User: How can a nanobody cover exposed hydrophobic side chains on a target's strands while also satisfying the backbone and polar groups beside them? That is the problem at this site on IraM, an anti-adapter protein from Enterobacteriaceae.

Target: MEWIVIDTVICSSSGITFSTVWNKIKLILWYQSDVFLPPGSTFTPINSGIIMNNKQIPLTIYNVTPFNKRFWYLIKNNKDCPGKSVKTKSICPNNQCMLTICPYGLYK

Starting nanobody: QVQLQESGGGLVQAGGSLRLSCAASGYTVSRGMVGWYRQAPGKEREFVAAINNGDVTDYADSVKGRFTISRDNAKNTVYLQMNSLKPEDTAVYYCAAFDIRRLEFAYWGQGTQVTVSS

Folding the sequences together gives this model.
């Protein structure tokens, strides 16, 4: 099953990368990888990551969501999440967070 | 042992409404992503709607504004409210649950027939 990357946003403060991807359905992947997935690239999922350009690339998927324009806009505008530094299950220090689902599992 | 069971299908006149239910066992709908697909005679199965663990939803363009997907976590059940039904909505409707490791809807119900007469 081959997926097409439509757009990718990196949240440098959290280390979380978000990609809009398409294969008969449009999804947002929430993941960590040392490799940037440019728009227009294609990949196939495997147990430990993806195959892209005939290379196995480690990639950890944290979550998947259906694509939503408003949600994608909020992700693009909220790149520098301070939640990466919070080590325990607690209330998020960012009370202005626009994300519905916290990648770090924090509460609002 | 993921099992999905659809219900609520039937015969309805154009302009009418139906609500489909998808009861899940072996899969926690509040932690995953569940969707609805449909397959009309002679056509490929097509995406209708999906909802994930954070209530983020998406819809096929052909059903936006008419169909609503929702979730009841206490009943471990996903619903598809179908309003303003058209003959083109006639299909077998399938509930499907997403396997994040495979990046695919890996678990499917048996389907429920929806027939919309003109």
């Amino acid at each position: 099953m081959e997926w097409i990357v439509i757009d990718t946003v990196i949240c440098s403060s959290s280390g979380i990368t978000f990609s809009t991807v398409w294969n008969k359905i449009k999804l947002i992947l929430w993941y960590q990888s040392d490799v940037f997935l440019p728009p227009g690239s294609t990949f196939t999922p495997i147990n430990s990551g993806i195959i892209m350009n005939n290379k196995q690339i480690p990639l950890t998927i944290y979550n998947v969501t259906p694509f939503n324009k408003r949600f994608w806009y909020l992700i693009k505008n909220n790149k520098d999440c301070p939640g990466k530094s919070v080590k325990t299950k607690s209330i998020c220090p960012n009370n202005q967070c626009m994300l519905t689902i916290c990648p770090y599992g924090l509460y609002k | 042992q993921v099992q999905l069971q659809e219900s609520g299908g039937g015969l309805v006149q154009a302009g009418g409404s139906l609500r489909l239910s998808c009861a899940a066992s072996g899969y926690t709908v509040s932690r995953g992503m569940v969707g609805w697909y449909r397959q009309a005679p002679g056509k490929e199965r097509e995406f209708v709607a999906a909802i994930n663990n954070g209530d983020v939803t998406d819809y096929a363009d052909s059903v936006k504004g008419r169909f609503t997907i929702s979730r009841d976590n206490a009943k471990n059940t996903v619903y598809l409210q179908m309003n303003s039904l058209k003959p083109e909505d006639t299909a077998v409707y399938y509930c499907a649950a997403f396997d994040i490791r495979r990046l695919e809807f890996a678990y499917w119900g048996q389907g429920t027939q929806v027939t919309v007469s003109s």

Model: The starting design uses both packing and hydrogen bonding. Its CDR3 sets F98, I100, L103 and F105 against largely hydrophobic strand residues. M33 in CDR1 and N52 and V56 in CDR2 gather around target P66, and N52 hydrogen-bonds to the backbone of target V64.

All structures and binding effects here come from computational prediction, not from experiments. Numbering is sequential along each chain and follows no antibody scheme.

User: What does G54V do?

Model: It is predicted to improve binding greatly and becomes the running best. Glycine at this CDR2 position only grazes target T100 and I101, whereas valine packs against both. Two hydrogen bonds also appear, from binder N53 to target N63 and from the binder's T57 backbone to target N68. The branched side chain may both add buried surface and settle the loop.

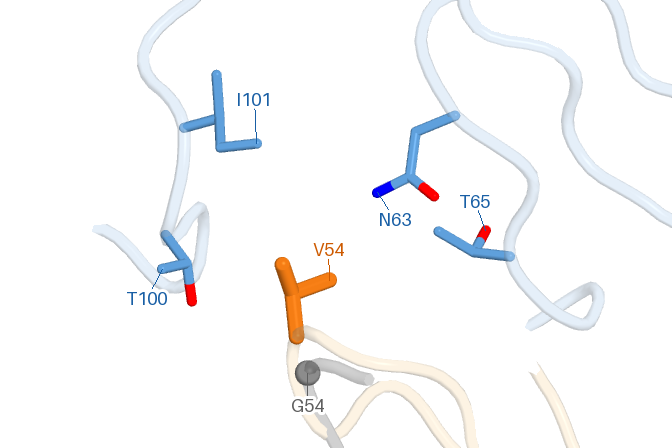
G54V near target N63, T65, T100 and I101, with the old side chain gray, the new one orange and target residues blue. Each close-up shows one of several predicted models, with close polar atoms joined by dashes; the discussion ignores those that don't recur across predictions.

User: How about L103W, in CDR3?

Model: This variant outperforms the running best in silico, so W103 is carried forward with V54. Leucine sits among target W3, L29, F43, P45 and I61, and tryptophan keeps the same partners, although binder I100 loses its contact with target N63. The larger ring probably fills this hydrophobic patch more completely.

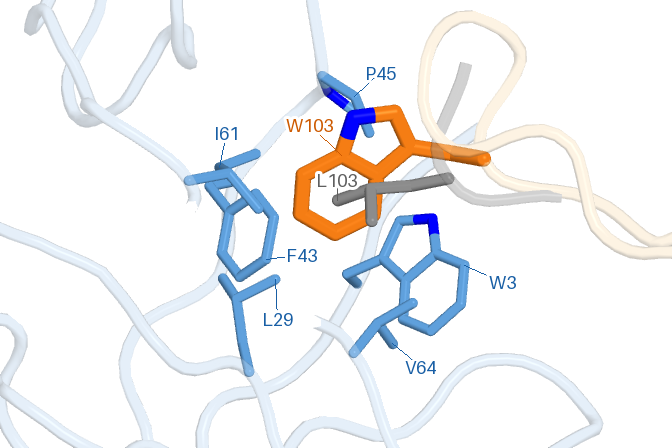
L103W among target W3, L29, F43, P45, I61 and V64.

User: What happens with I51L?

Model: It underperforms in silico by a wide margin, and I51 stays. Either side chain at this CDR2 position merely brushes target P66, so the contacts do not explain the result.

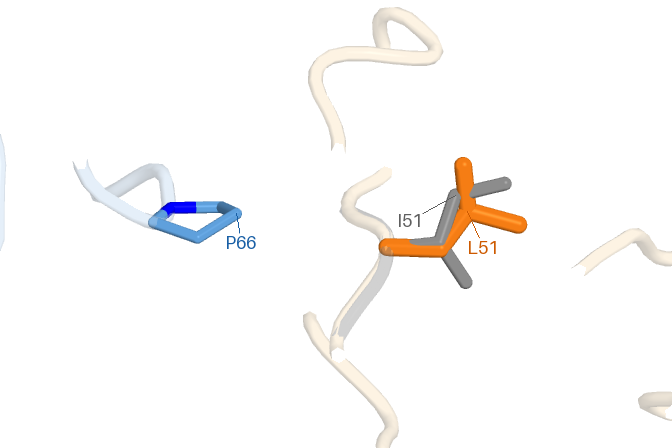
I51L beside target P66.

User: And V56S?

Model: The change is predicted to impair binding severely and is dropped. In CDR2, valine lies against target T65, P66, N68 and F71, while the serine variant cannot be placed reliably on the target. A small hydroxyl side chain is presumably a poor cover for the proline and phenylalanine rings.

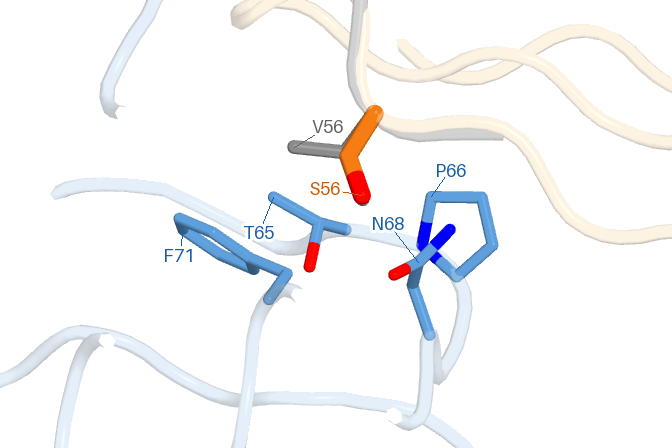
V56S laid onto the earlier design's pose, with target T65, P66, N68 and F71.

User: How does N53M fare?

Model: It is predicted to diminish binding sharply, so N53 remains. The CDR2 asparagine hydrogen-bonds to target N63, and with methionine the arrangement of the complex becomes uncertain. An amide can both donate and accept hydrogen bonds, which likely suits the target's own amide better than a thioether does.

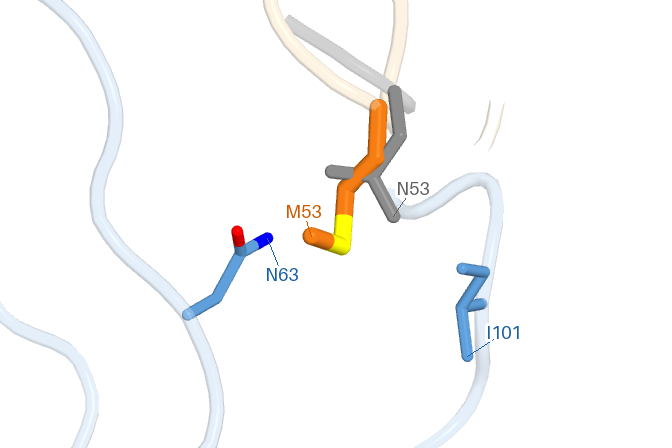
N53M near target N63 and I101.

User: What about its neighbor, with N52L?

Model: That variant heavily underperforms the running best in silico and is set aside. Binder N52 bonds to the backbone of target V64 while resting on T65 and P66. Leucine is similar in size but its side chain cannot make that bond, which may be why no dependable binding mode emerges.

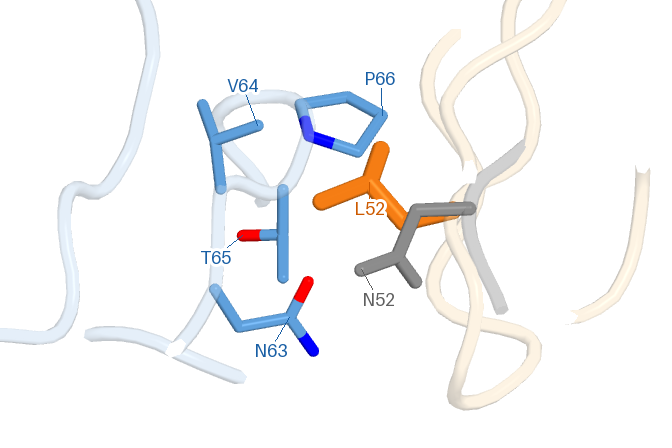
N52L overlaid on the earlier design's pose, alongside target N63, V64, T65 and P66.

User: What comes of S30D/T57I/F105Y?

Model: Together these changes are predicted to boost binding, and all three join the running best. In CDR1, S30 has no consistent contact, while D30 just reaches target K89, perhaps adding a little charge attraction. In CDR2, I57 keeps the hydrogen bond to target N68, which uses the binder's backbone and so needs no threonine hydroxyl. In CDR3, Y105 rests on target I25 as phenylalanine does. No variant separates the three, so none can take the credit alone.

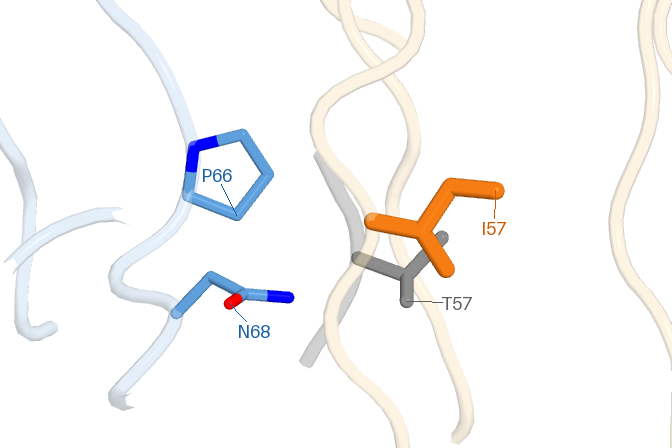
T57I beside target P66 and N68.

User: What does A50S do on that background?

Model: It is predicted to impair binding markedly and is not kept. The methyl group of A50, in CDR2, sits against target P66. Serine makes no lasting target contact, and the nanobody docks differently. A hydroxyl may be unwelcome so close to the nonpolar proline ring.

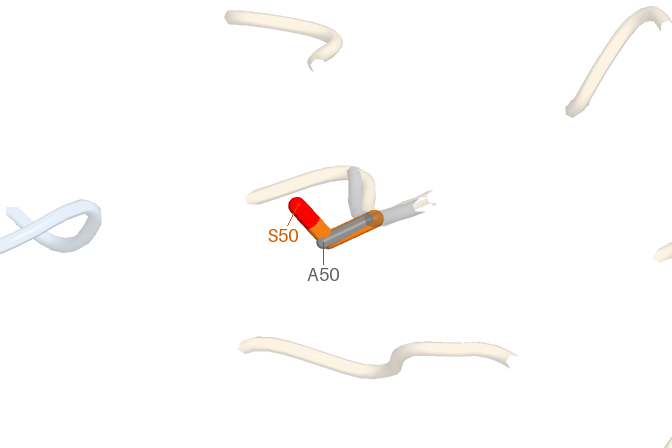
A50S with the old binder laid onto the new pose, and no target residue near enough to draw.

User: And A50V/N52T/V56M?

Model: The combination underperforms badly in silico, leaving the running best unchanged. All three original residues touch target P66. N52 also bonds to the target's V64 backbone, and V56 reaches target T65, F71 and I101. The variant has no trustworthy placement. Crowding around the proline or loss of the hydrogen bond could be responsible, but this variant cannot distinguish them.

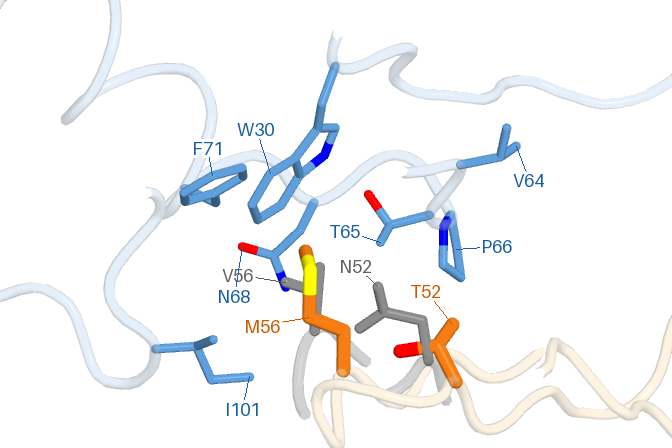
V56M and N52T with target W30, V64, T65, P66, N68, F71 and I101.

User: How does I100N compare?

Model: It underperforms the running best in silico, so I100 stays. This CDR3 isoleucine packs against target I61, whereas asparagine only skims target V64. Binder N52 gains a hydrogen bond to target N63, but that apparently does not repay the lost hydrophobic contact.

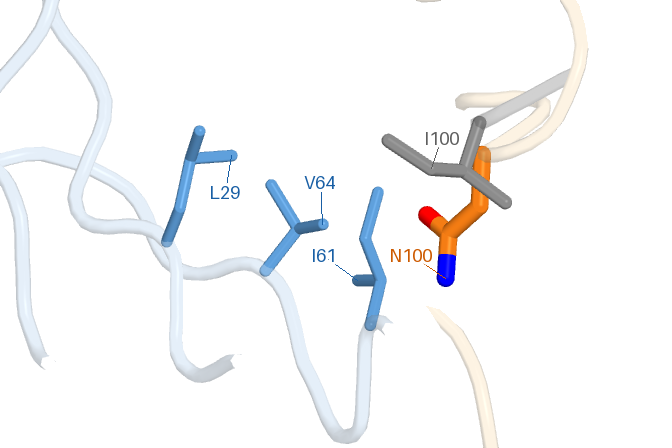
I100N near target L29, I61 and V64.

User: What is the result of N52Q/D55W/I100L?

Model: These changes are predicted to diminish binding greatly, and none is retained. In the running best, N52 bonds to the target's V64 backbone, D55 in CDR2 lightly touches target I101, and I100 meets target I61. The variant yields no convincing complex. Glutamine moves the amide outward, tryptophan replaces a charge with bulk, and leucine shifts the branch point, so any of them might contribute.

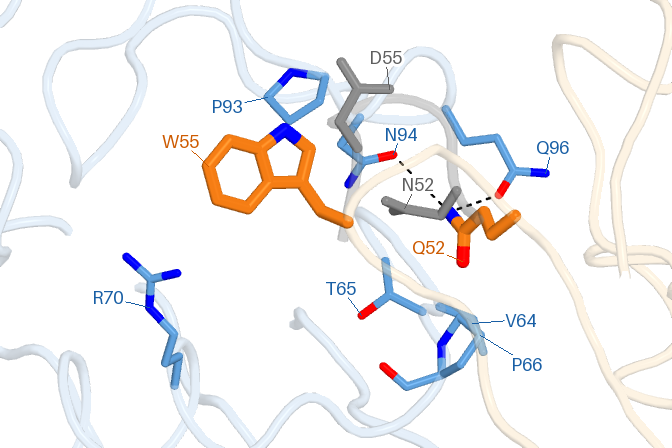
N52Q and D55W with target V64, T65, P66, R70, P93, N94 and Q96.

User: What about M33N, in CDR1?

Model: In silico it underperforms by a large margin, and M33 is kept. Methionine spans target L27, V64, T65 and P66, while the asparagine variant has no well-defined position on the target. A short polar side chain probably cannot replace a long, flexible one across this mostly nonpolar surface.

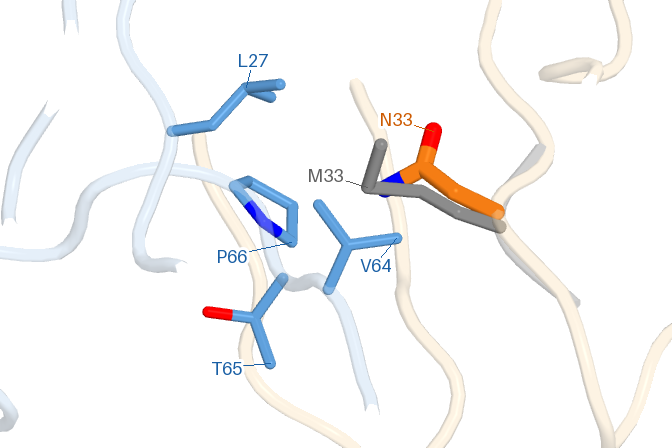
M33N laid onto the earlier design's pose, with target L27, V64, T65 and P66.

User: How does I100A turn out?

Model: It is predicted to impair binding strongly and is discarded. Isoleucine's packing against target I61 gives way to a faint touch on target V64. Alanine is nonpolar too, which suggests that this position needs reach as well as hydrophobicity.

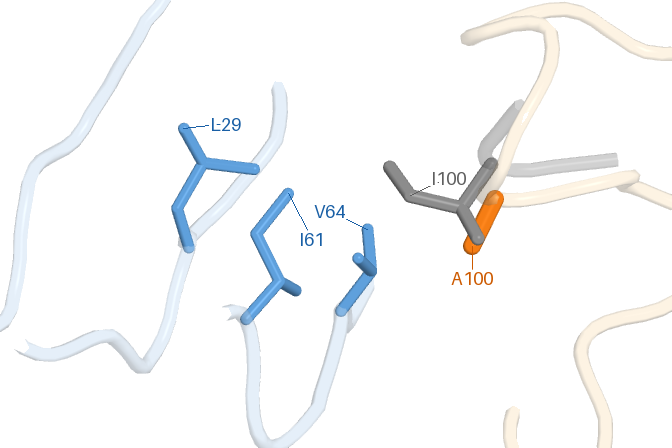
I100A beside target L29, I61 and V64.

User: And N53T?

Model: This variant greatly underperforms the running best in silico, so asparagine stays. Both residues hydrogen-bond to target N63, and the contacts therefore leave the loss unexplained. Taken with N53M, it suggests that a hydrogen bond alone is insufficient and that asparagine's shape or backbone preferences may matter.

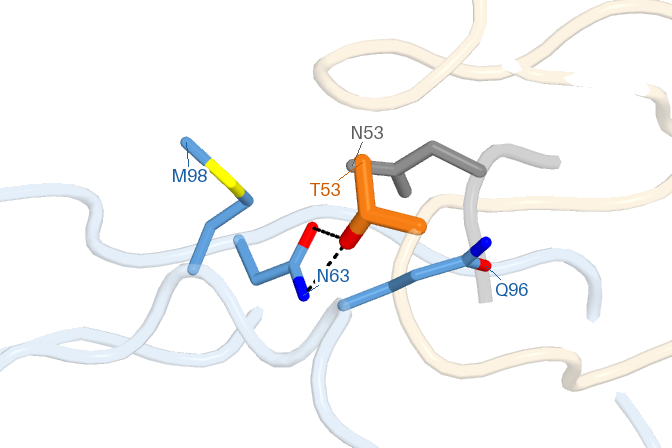
N53T near target N63, Q96 and M98.

User: What does N52T do by itself?

Model: On its own it is predicted to diminish binding steeply, and it is not adopted. Asparagine engages target V64, T65 and P66, but threonine gives no reliable docking. Its shorter side chain may not reach the V64 backbone. This change could suffice to explain the A50V/N52T/V56M result, though that does not show the other two to be harmless.

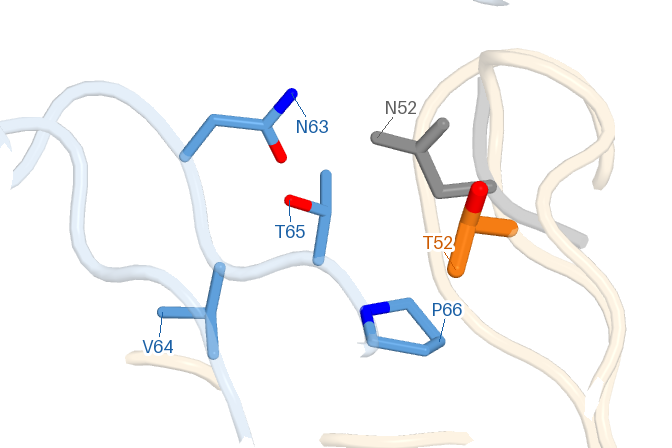
N52T alongside target N63, V64, T65 and P66.

User: How about A50T?

Model: It underperforms severely in silico, and A50 remains. As with serine, alanine's contact with target P66 disappears and the new residue finds no stable partner. Both replacements add size and a hydroxyl, so either property could be the obstacle.

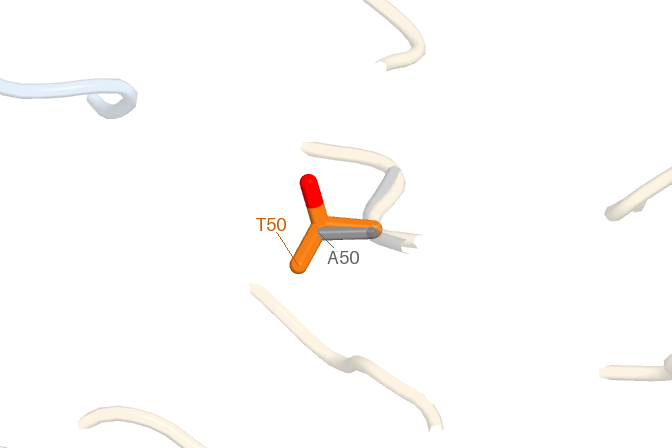
A50T with the old binder overlaid on the new pose, and no target residue within drawing distance.

User: What happens with N52P?

Model: Proline is predicted to impair binding, so it is not carried forward. It preserves the packing against target T65 and P66 but lacks the hydrogen bond to V64. Elsewhere, binder M33 loses target L27 and V64, and binder V56 loses target P66, while binder D58 gains P66 and binder I100 gains V64. The retained packing may explain why the penalty is milder than with leucine or threonine.

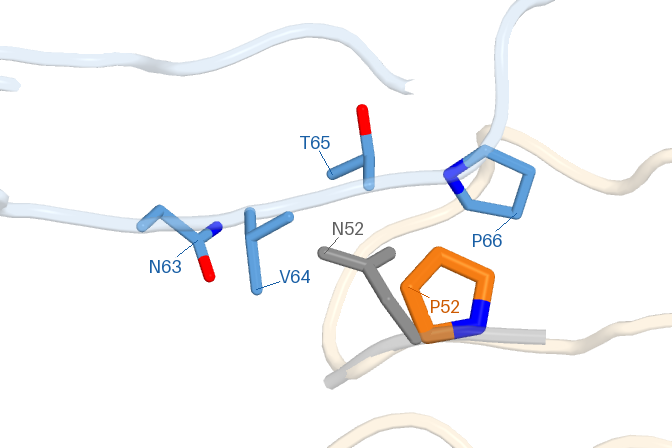
N52P with target N63, V64, T65 and P66.

User: And I100G?

Model: By a wide margin, it underperforms the running best in silico and is dropped. Glycine removes the side chain that meets target I61, and the nanobody's placement becomes doubtful. Lost packing would fit the alanine and asparagine results too, and glycine may also loosen CDR3.

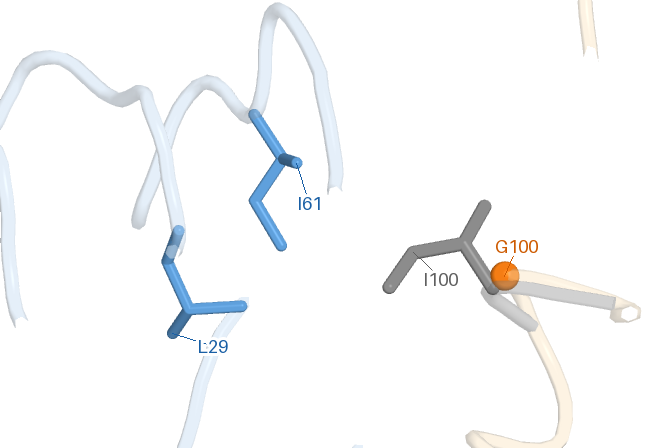
I100G near target L29 and I61.

User: What does A50M/I51F/V56Q give?

Model: This set is predicted to diminish binding drastically, and the running best stands. Beforehand, A50 presses on target P66, I51 grazes it, and V56 covers target T65, P66, F71 and I101. Afterward no credible arrangement is found. Three larger side chains, one of them polar, may overfill this face of CDR2, although their separate effects are unknown.

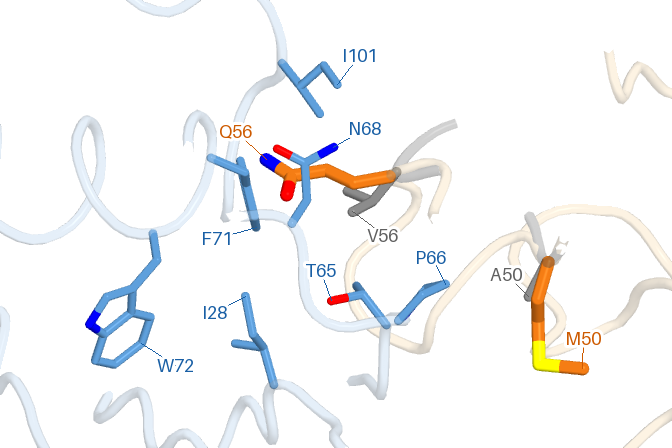
V56Q and A50M laid onto the earlier design's pose, with target I28, T65, P66, N68, F71, W72 and I101.

User: Which design is best overall?

Model: The one carrying S30D/G54V/T57I/L103W/F105Y. It far outperforms the starting nanobody in silico, and its interface is modelled with confidence.

Final sequence: QVQLQESGGGLVQAGGSLRLSCAASGYTVDRGMVGWYRQAPGKEREFVAAINNVDVIDYADSVKGRFTISRDNAKNTVYLQMNSLKPEDTAVYYCAAFDIRRWEYAYWGQGTQVTVSS

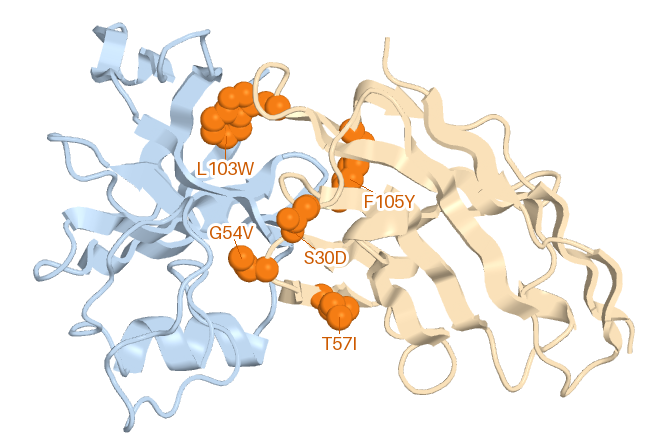
The whole final complex, with the target pale blue, the binder pale orange and side chains that differ from the start as orange spheres.

User: So what does this target want from a binder?

Model: The predictions favor a close nonpolar fit around target P66, supplied by a long M33, a small A50 and a compact, branched V56. Beside that, they favor specific hydrogen bonds: binder N52 to the target's V64 backbone, binder N53 to target N63, and the binder's backbone at 57 to target N68. Valine at binder position 54 brings the largest predicted gain, and in the final complex it lies against target W30.

In CDR3 they favor substantial hydrophobic side chains. Binder I100 reaches target I61, and W103 covers target W3, L29, F43, P45 and I61. Binder F98 lies over target I25, L27 and V64, with Y105 also on I25. The binder's D30, I57 and Y105 are supported only as a group.

The predictions argue against polar replacements at binder positions 33, 50 and 56, against shrinking I100 or making it polar, and against replacing N52 or N53. Similar chemistry is no guarantee in CDR2, where even I51L and N53T carry large predicted costs to binding.